The binder, an antibody Fv, covered a patch of bacterial acylphosphatase made of two loops, the strands beside them and the end of a helix. The surface mixed aromatic rings and exposed glycine backbone with charged side chains.

Target: MSAERLRRVHGVVHGFVQGVGFRAYARRQAATCGVSGWVRNRADGAVEFCAEGSVTAVEEYLTAMRRGPGYSEVEQVAVLKDEFIELPSGNGFEIRF

Starting binder: VH: QVQLQQSDAELVKPGASVKISCKASGYTFTERHMHWVKQKPEQGLEWIGYIYPGDGDTKYNEKFKGKATLTADKSSSTAYMQLNSLTSEDSAVYFCKMGPFGYWGQGTTLTVSS VL: DIVMTQSQKFMSTSLGNRVSVTCKASQNVKNGVAWFQQKPGQSPKTLIYSNSRRRSGVPDRFTGSGSGTDFTLTINNVQSEDLAEYFCQQAYQGPLTFGGGTKLEIK

Backbone model:
Amino acid sequence: MSAERLRRVHGVVHGFVQGVGFRAYARRQAATCGVSGWVRNRADGAVEFCAEGSVTAVEEYLTAMRRGPGYSEVEQVAVLKDEFIELPSGNGFEIRF
Amino acid sequence: QVQLQQSDAELVKPGASVKISCKASGYTFTERHMHWVKQKPEQGLEWIGYIYPGDGDTKYNEKFKGKATLTADKSSSTAYMQLNSLTSEDSAVYFCKMGPFGYWGQGTTLTVSS
Amino acid sequence: DIVMTQSQKFMSTSLGNRVSVTCKASQNVKNGVAWFQQKPGQSPKTLIYSNSRRRSGVPDRFTGSGSGTDFTLTINNVQSEDLAEYFCQQAYQGPLTFGGGTKLEIK
Repeated sequence: MSAERLRRVHGVVHGFVQGVGFRAYARRQAATCGVSGWVRNRADGAVEFCAEGSVTAVEEYLTAMRRGPGYSEVEQVAVLKDEFIELPSGNGFEIRF
Repeated sequence: QVQLQQSDAELVKPGASVKISCKASGYTFTERHMHWVKQKPEQGLEWIGYIYPGDGDTKYNEKFKGKATLTADKSSSTAYMQLNSLTSEDSAVYFCKMGPFGYWGQGTTLTVSS
Repeated sequence: DIVMTQSQKFMSTSLGNRVSVTCKASQNVKNGVAWFQQKPGQSPKTLIYSNSRRRSGVPDRFTGSGSGTDFTLTINNVQSEDLAEYFCQQAYQGPLTFGGGTKLEIK
């Protein structure tokens, strides 16, 4: 059994974040960090995501979300929920519509 | 409030190198991309590239690869652009700016004169 | 590279008038357009980003509009301090590119 706990974060990225390749960036970063979950564009111009993985992997992913792709301007990452979990809710990382 | 303070104007000879600094305040330096832009009165604005100070990652406009080198010093919250092998074509005002649209520094005038 | 074209190099107007500065992109740039103001001897200042979002501290008489390839900065009730050059920029796709600028004179 792994000694590292699983973590799930539900968050929203505010700023100049749509139309700049953010969702593709978020999926690439999920693969790099080793997290599963999803990302989508919101009608208000924000990008919403969920990320699951080891505590360390999720923290690295949050750092990537605060950065954004080089042509974006991330003003805030609002964490709506941050919790430890016993089992992953799925696998892979998807772009939702 | 965001402020970007650039180093003073430079007068240099062809073939030399120069290092322009951009000291940032009013935000977390390591969490925003720093961009650099060249302005010539008759040729307009050209994007040079960016650096992400948090990890030193850079991206360059192909026109400036080999000409410009972008670095950052996290401890002093200062970004640097080095320009090499200077010619009269490098004479311009150079700006740093925070993010793709960002807040702009005051500009550094570079004059390359024989 | 995406070309940003400002077809009017110079514009002249009077105090209190409404003026529109236009910018055309060579391809669809989504929400990636910003507008800058540069007063003589000064660095650029961001007015509008994401096509229509005003930066904090920018007067509401500045508005941005447009979609696709055609974008407009509108200045209502022109003031004497609006004497400047105005540039558009796209950040949709690298390299970042700028319009050639439009100089606004106030009679």

None of these antibodies was made or assayed; all structures and binding effects were computed. Numbering runs sequentially along each chain, with H: marking the heavy chain, L: the light chain and no prefix the target.

## Mutant 1: two tryptophans and a leucine

The first mutant combined H:Y52W, H:F101W and L:S50L. H:Tyr52 had rested on Arg67 and H:Phe101 on Phe16, which L:Ser50 only grazed.

The binder ended up with weaker predicted binding. No reliable pose emerged, so the cause was unclear, although all three replacements added bulk.

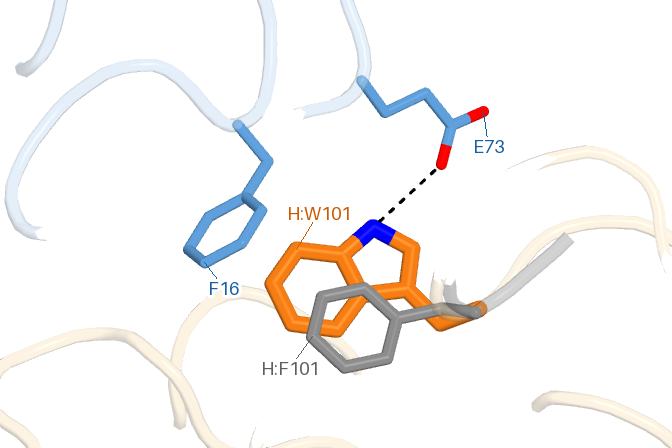
H:F101W near Phe16 and Glu73, with the old side chain gray, the new one orange and target residues blue. Here and below, any dashes link polar atoms that lie close in one sampled model; the description keeps to bonds found in a majority of the models.

## Mutant 2: a glycine in CDR-H3

H:G99Q added a side chain where glycine had made no lasting target contact.

This was predicted to benefit binding, and the mutant became the incumbent. H:Gln99 packed against Glu73, and the H:Phe101 backbone gained a hydrogen bond to the same residue, while H:Asp57 stopped packing on Arg67. Glutamine probably filled unused space and steadied the loop.

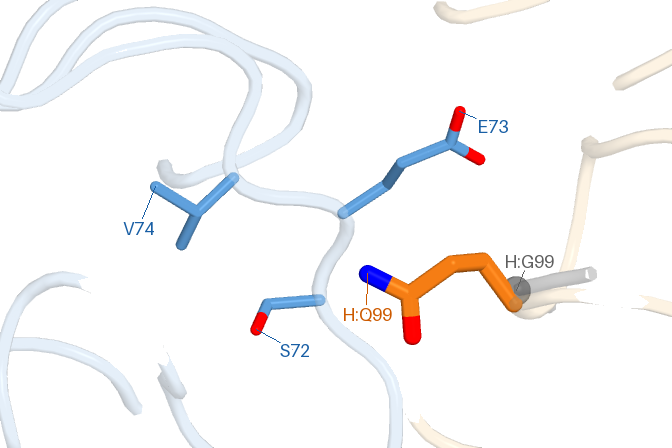
H:G99Q beside Ser72, Glu73 and Val74.

## Mutant 3: a glycine in CDR-L1

L:G32V replaced a glycine that just brushed Phe16.

Afterward, the computed affinity was lower. Valine did pack on Phe16, so the contacts alone did not explain the loss. Its branched side chain may have strained the loop.

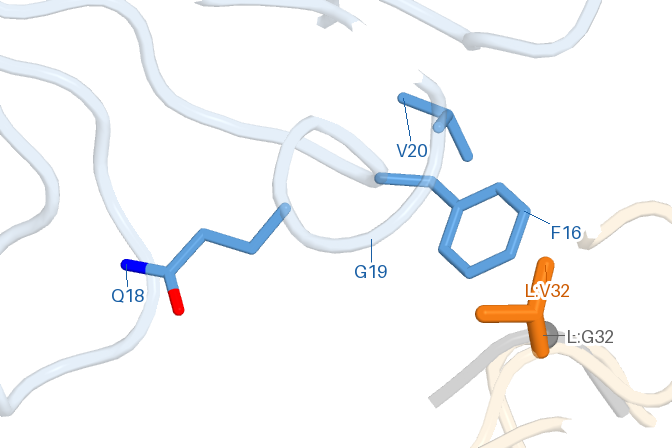
L:G32V with Phe16, Gln18, Gly19 and Val20.

## Mutant 4: moving an aromatic ring

H:F101V and L:A91Y changed two residues that packed on Phe16. H:Phe101 also bonded to Glu73 through its backbone.

Carrying both, the binder was severely impaired in predicted binding and could not be placed with confidence. Losing one ring, crowding in another, or both may have disrupted the fit around Phe16.

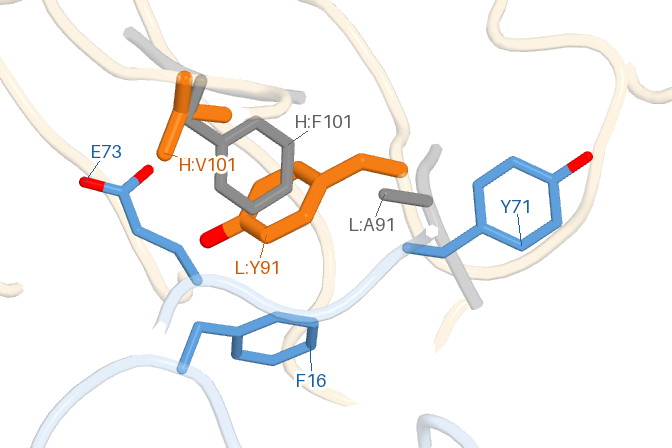
L:A91Y and H:F101V around Phe16, Tyr71 and Glu73.

## Mutant 5: adding a hydroxyl

L:A91S altered the alanine lying against Phe16.

Modelled binding ended up about as before, and the incumbent stayed. Serine kept the contact, suggesting that either small side chain fitted.

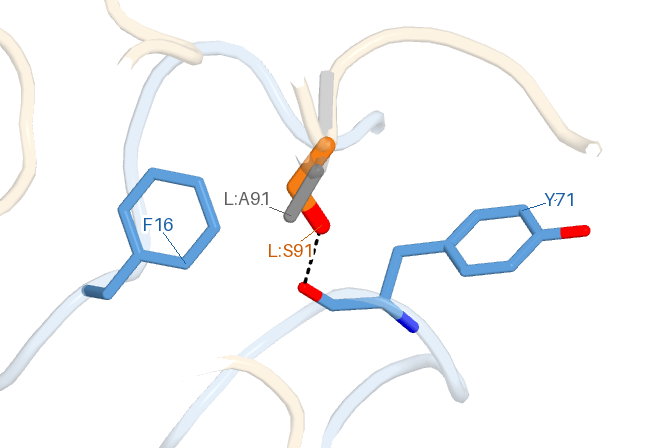
L:A91S near Phe16 and Tyr71.

## Mutant 6: an arginine in CDR-L2

L:R53Q removed a positive charge that lightly touched Gly15 and Glu75.

The replacement was predicted to be roughly neutral and was not kept. Glutamine made no persistent contact, so the arginine had probably contributed little.

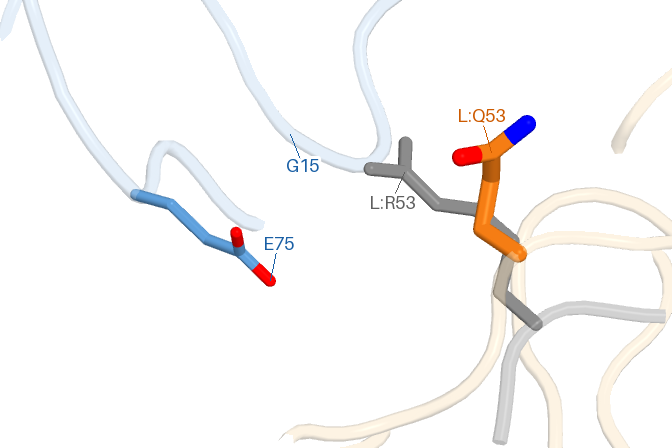
L:R53Q with Gly15 and Glu75.

## Mutant 7: two tyrosines

H:Y50F came with L:Y49E. H:Tyr50 had packed on Gly70 and Tyr71, and the framework residue L:Tyr49 had hydrogen-bonded to Glu75.

After these replacements, predicted affinity fell. H:Phe50 preserved the packing, while L:Glu49 lost the hydrogen bond and sat near the similarly charged Glu73. Repulsion was plausible, but neither replacement was tried alone.

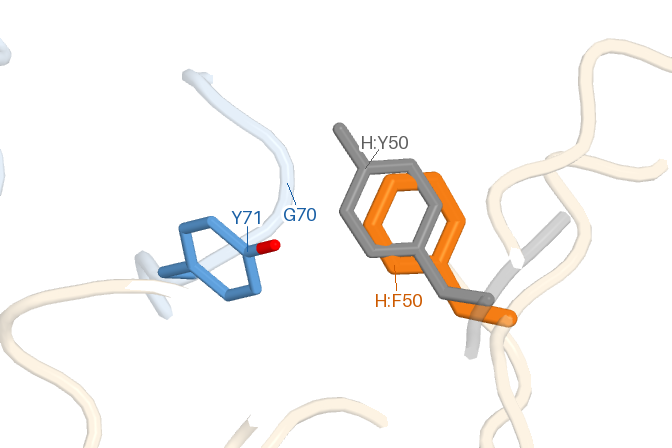
H:Y50F against Gly70 and Tyr71.

## Mutant 8: a glycine in CDR-L3

L:G94M put a long side chain at a position that skimmed Tyr71.

With it, the binder was expected to bind less well than the incumbent. Methionine packed on Tyr71, but H:Trp47 and H:Tyr50 lost their contacts with that residue. The new contact apparently displaced more useful ones.

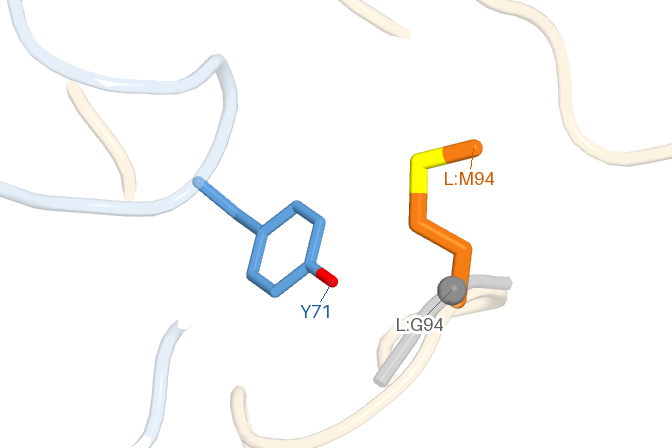
L:G94M next to Tyr71.

## Mutant 9: a proline, an arginine and an alanine

H:P100A joined L:R53Q and L:A91S. In the incumbent, H:Pro100 packed on Ser72 and Glu73, L:Arg53 grazed Gly15 and Glu75, and L:Ala91 met Phe16.

The binder ended up binding better in the prediction, and all three replacements were carried forward. H:Ala100 packed on Phe16 and made a backbone hydrogen bond to Glu73. H:Gln99 gained hydrogen bonds to Glu73 and the Tyr71 backbone, though L:Arg55 lost its salt bridge to Glu73. L:Ser91 stayed on Phe16, and L:Gln53 brushed Asp44.

Alanine has the backbone NH that proline lacks, which may have helped. The light-chain replacements had each looked neutral, but H:P100A was never tested alone.

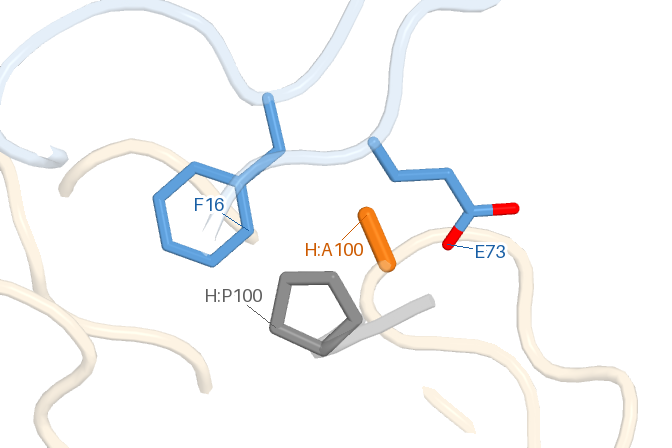
H:P100A near Phe16 and Glu73, with the old binder laid onto the new pose.

## Mutant 10: beside Gly19

L:K30G and L:Y92D replaced a lysine that grazed Gly19 and a tyrosine that packed on it.

The pair was predicted to favor binding and gave the new incumbent. L:Gly30 made no lasting contact, and L:Asp92 only brushed Gly19. Elsewhere, H:His35 and H:Lys59 gained packing on Tyr71, H:Gln99 shifted its packing from Glu73 to Phe16, and some packing on Gly15 and Gln18 disappeared. Trimming this edge may have let the Fv settle differently.

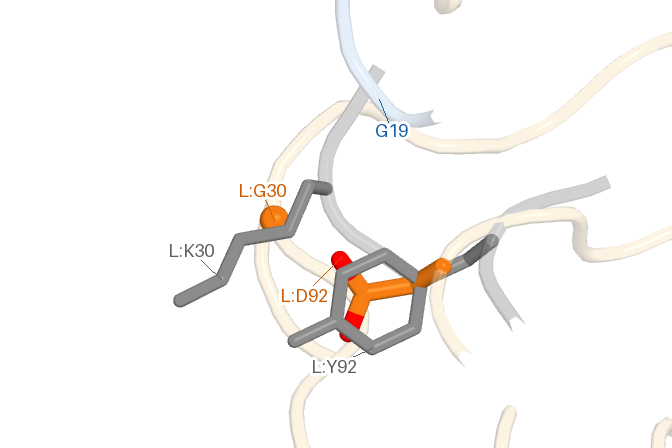
L:Y92D and L:K30G near Gly19.

## Mutant 11: around Gly70 and Tyr71

This mutant carried H:H35V, H:Y50A and L:D92W. H:His35 had hydrogen-bonded to the Gly70 backbone and packed on Tyr71, H:Tyr50 had covered both residues, and L:Asp92 had skimmed Gly19.

Computed affinity was much lower afterward. Both shortened side chains lost steady contact. L:Trp92 packed on Gly19, while L:Ser91 lost its hydrogen bond there. Opening the pocket around Tyr71 probably contributed, though the effects could not be separated.

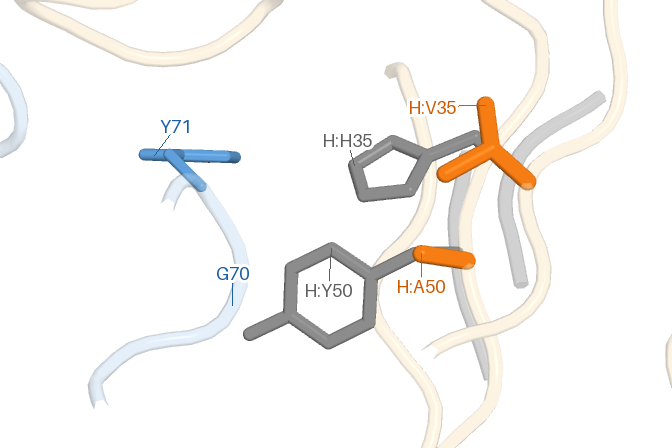
H:H35V and H:Y50A with Gly70 and Tyr71.

## Mutant 12: neighbors in CDR-H3

H:Q99V was paired with H:A100H. H:Gln99 had packed on Phe16 and Tyr71 and hydrogen-bonded to Tyr71 and Glu73, while H:Ala100 touched Phe16 and Glu73.

This binder was greatly impaired in modelled binding. Valine retained only the Phe16 contact. Histidine engaged Glu73 and Glu75 but left Phe16, and its new contacts apparently could not offset the losses.

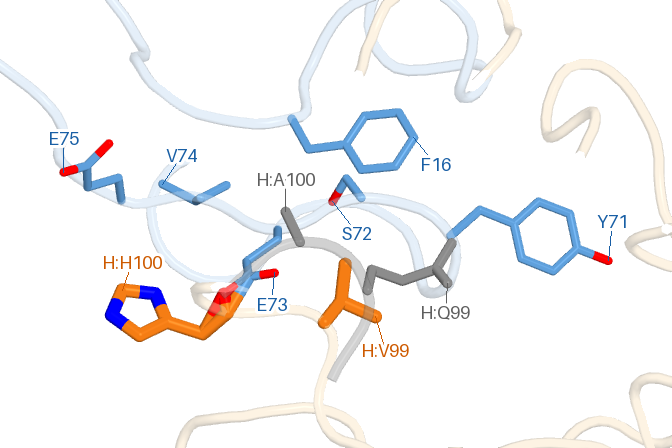
H:Q99V and H:A100H among Phe16, Tyr71, Glu73 and Glu75.

## Mutant 13: both CDR3 loops

H:Q99I and H:A100Y changed the same residues facing Phe16, Tyr71 and Glu73. L:S91E also replaced a serine hydrogen-bonded to the Gly19 backbone.

Predicted binding ended up far worse, with no dependable pose. Lost hydrogen bonds, extra bulk and a possibly buried charge were all candidate causes.

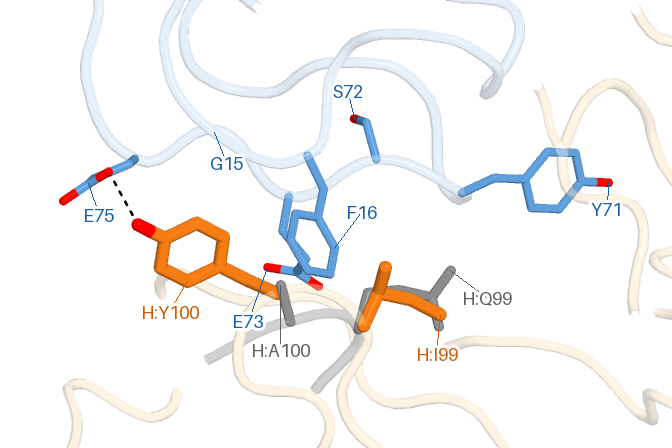
H:A100Y and H:Q99I near Phe16, Tyr71 and Glu73.

## Mutant 14: three light-chain positions

L:Y49R, L:S91G and L:G94K came together. L:Tyr49 had packed on Gly15 and Phe16, L:Ser91 had bonded to Gly19, and L:Gly94 had grazed Tyr71.

The set was predicted to be highly detrimental. The binder's placement was too uncertain to show why, though both mutants that lengthened L:Gly94 had now fared poorly.

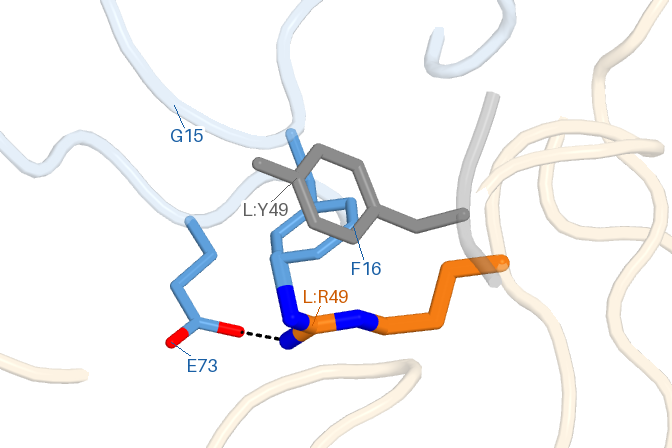
L:Y49R with Gly15, Phe16 and Glu73.

## Mutant 15: a leucine in CDR-L3

L:L96F enlarged a residue that packed on Tyr71.

After it, the expected affinity dropped sharply. Phenylalanine still met Tyr71, and L:Gln89 gained a hydrogen bond to it, but H:Tyr50 and H:Lys59 lost their packing there. The larger ring probably nudged Tyr71 away from the heavy chain.

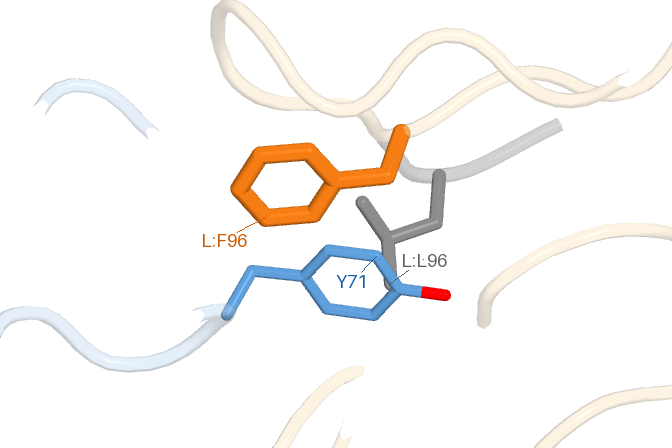
L:L96F against Tyr71.

## Mutant 16: charge and size

H:D55Y, L:A34L and L:L96E replaced an aspartate salt-bridged to Arg67, an alanine against Phe16 and the leucine against Tyr71.

Carrying these, the binder fell far behind the incumbent in predicted binding. Each new side chain packed on its predecessor's partner, but the salt bridge was gone, along with packing by H:Lys59, L:Tyr49 and L:Ser50. Crowding Phe16 or putting a charge beside Tyr71 may also have hurt.

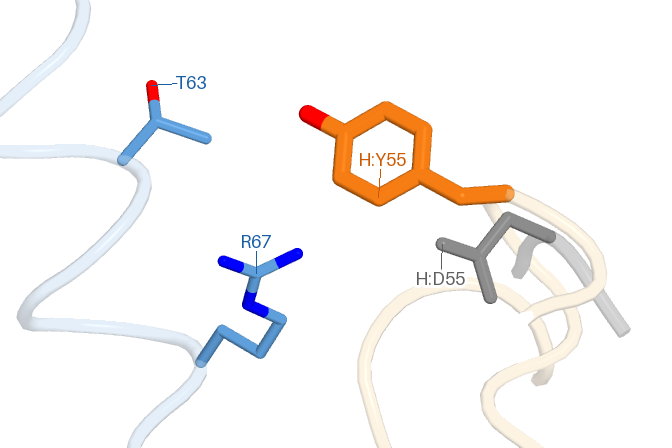
H:D55Y near Thr63 and Arg67.

## What the target wants

The best design was mutant 10, which had accumulated H:G99Q, H:P100A, L:K30G, L:R53Q, L:A91S and L:Y92D. It had a confidently modelled interface and was predicted to bind far better than the start.

Final binder: VH: QVQLQQSDAELVKPGASVKISCKASGYTFTERHMHWVKQKPEQGLEWIGYIYPGDGDTKYNEKFKGKATLTADKSSSTAYMQLNSLTSEDSAVYFCKMQAFGYWGQGTTLTVSS VL: DIVMTQSQKFMSTSLGNRVSVTCKASQNVGNGVAWFQQKPGQSPKTLIYSNSQRRSGVPDRFTGSGSGTDFTLTINNVQSEDLAEYFCQQSDQGPLTFGGGTKLEIK

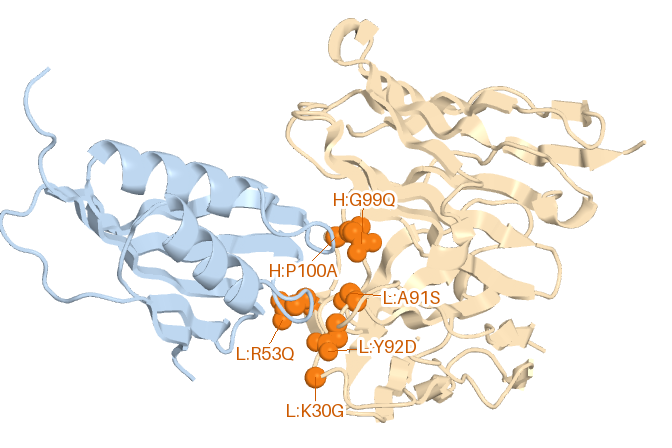
The final complex, with the target pale blue, the binder pale orange and side chains that differ from the start as orange spheres.

The predictions favored a close fit around two target rings. Tyr71 sat among H:His35, H:Trp47, H:Tyr50, H:Lys59 and L:Leu96, where leucine suited it better than phenylalanine. Phe16 was met by L:Tyr49, H:Gln99 and the small side chains of H:Ala100 and L:Ala34.

Polar contacts completed the interface. H:Gln99 hydrogen-bonded to the Tyr71 backbone, the CDR-H3 backbone bonded to Glu73, and the small, polar L:Asn31, L:Ser50 and L:Ser91 engaged the Gln18–Gly19 loop. Arg67 paired with the acidic H:Asp55 and H:Asp57, and Glu73 with the basic H:Arg32.

The predictions argued against adding bulk at L:Gly32, L:Gly94 or L:Leu96. Less certainly, since these replacements came in groups, they disfavored hollowing out the Tyr71 pocket, making H:Gln99 hydrophobic, removing an acidic partner of Arg67 or placing an acid beside Glu73.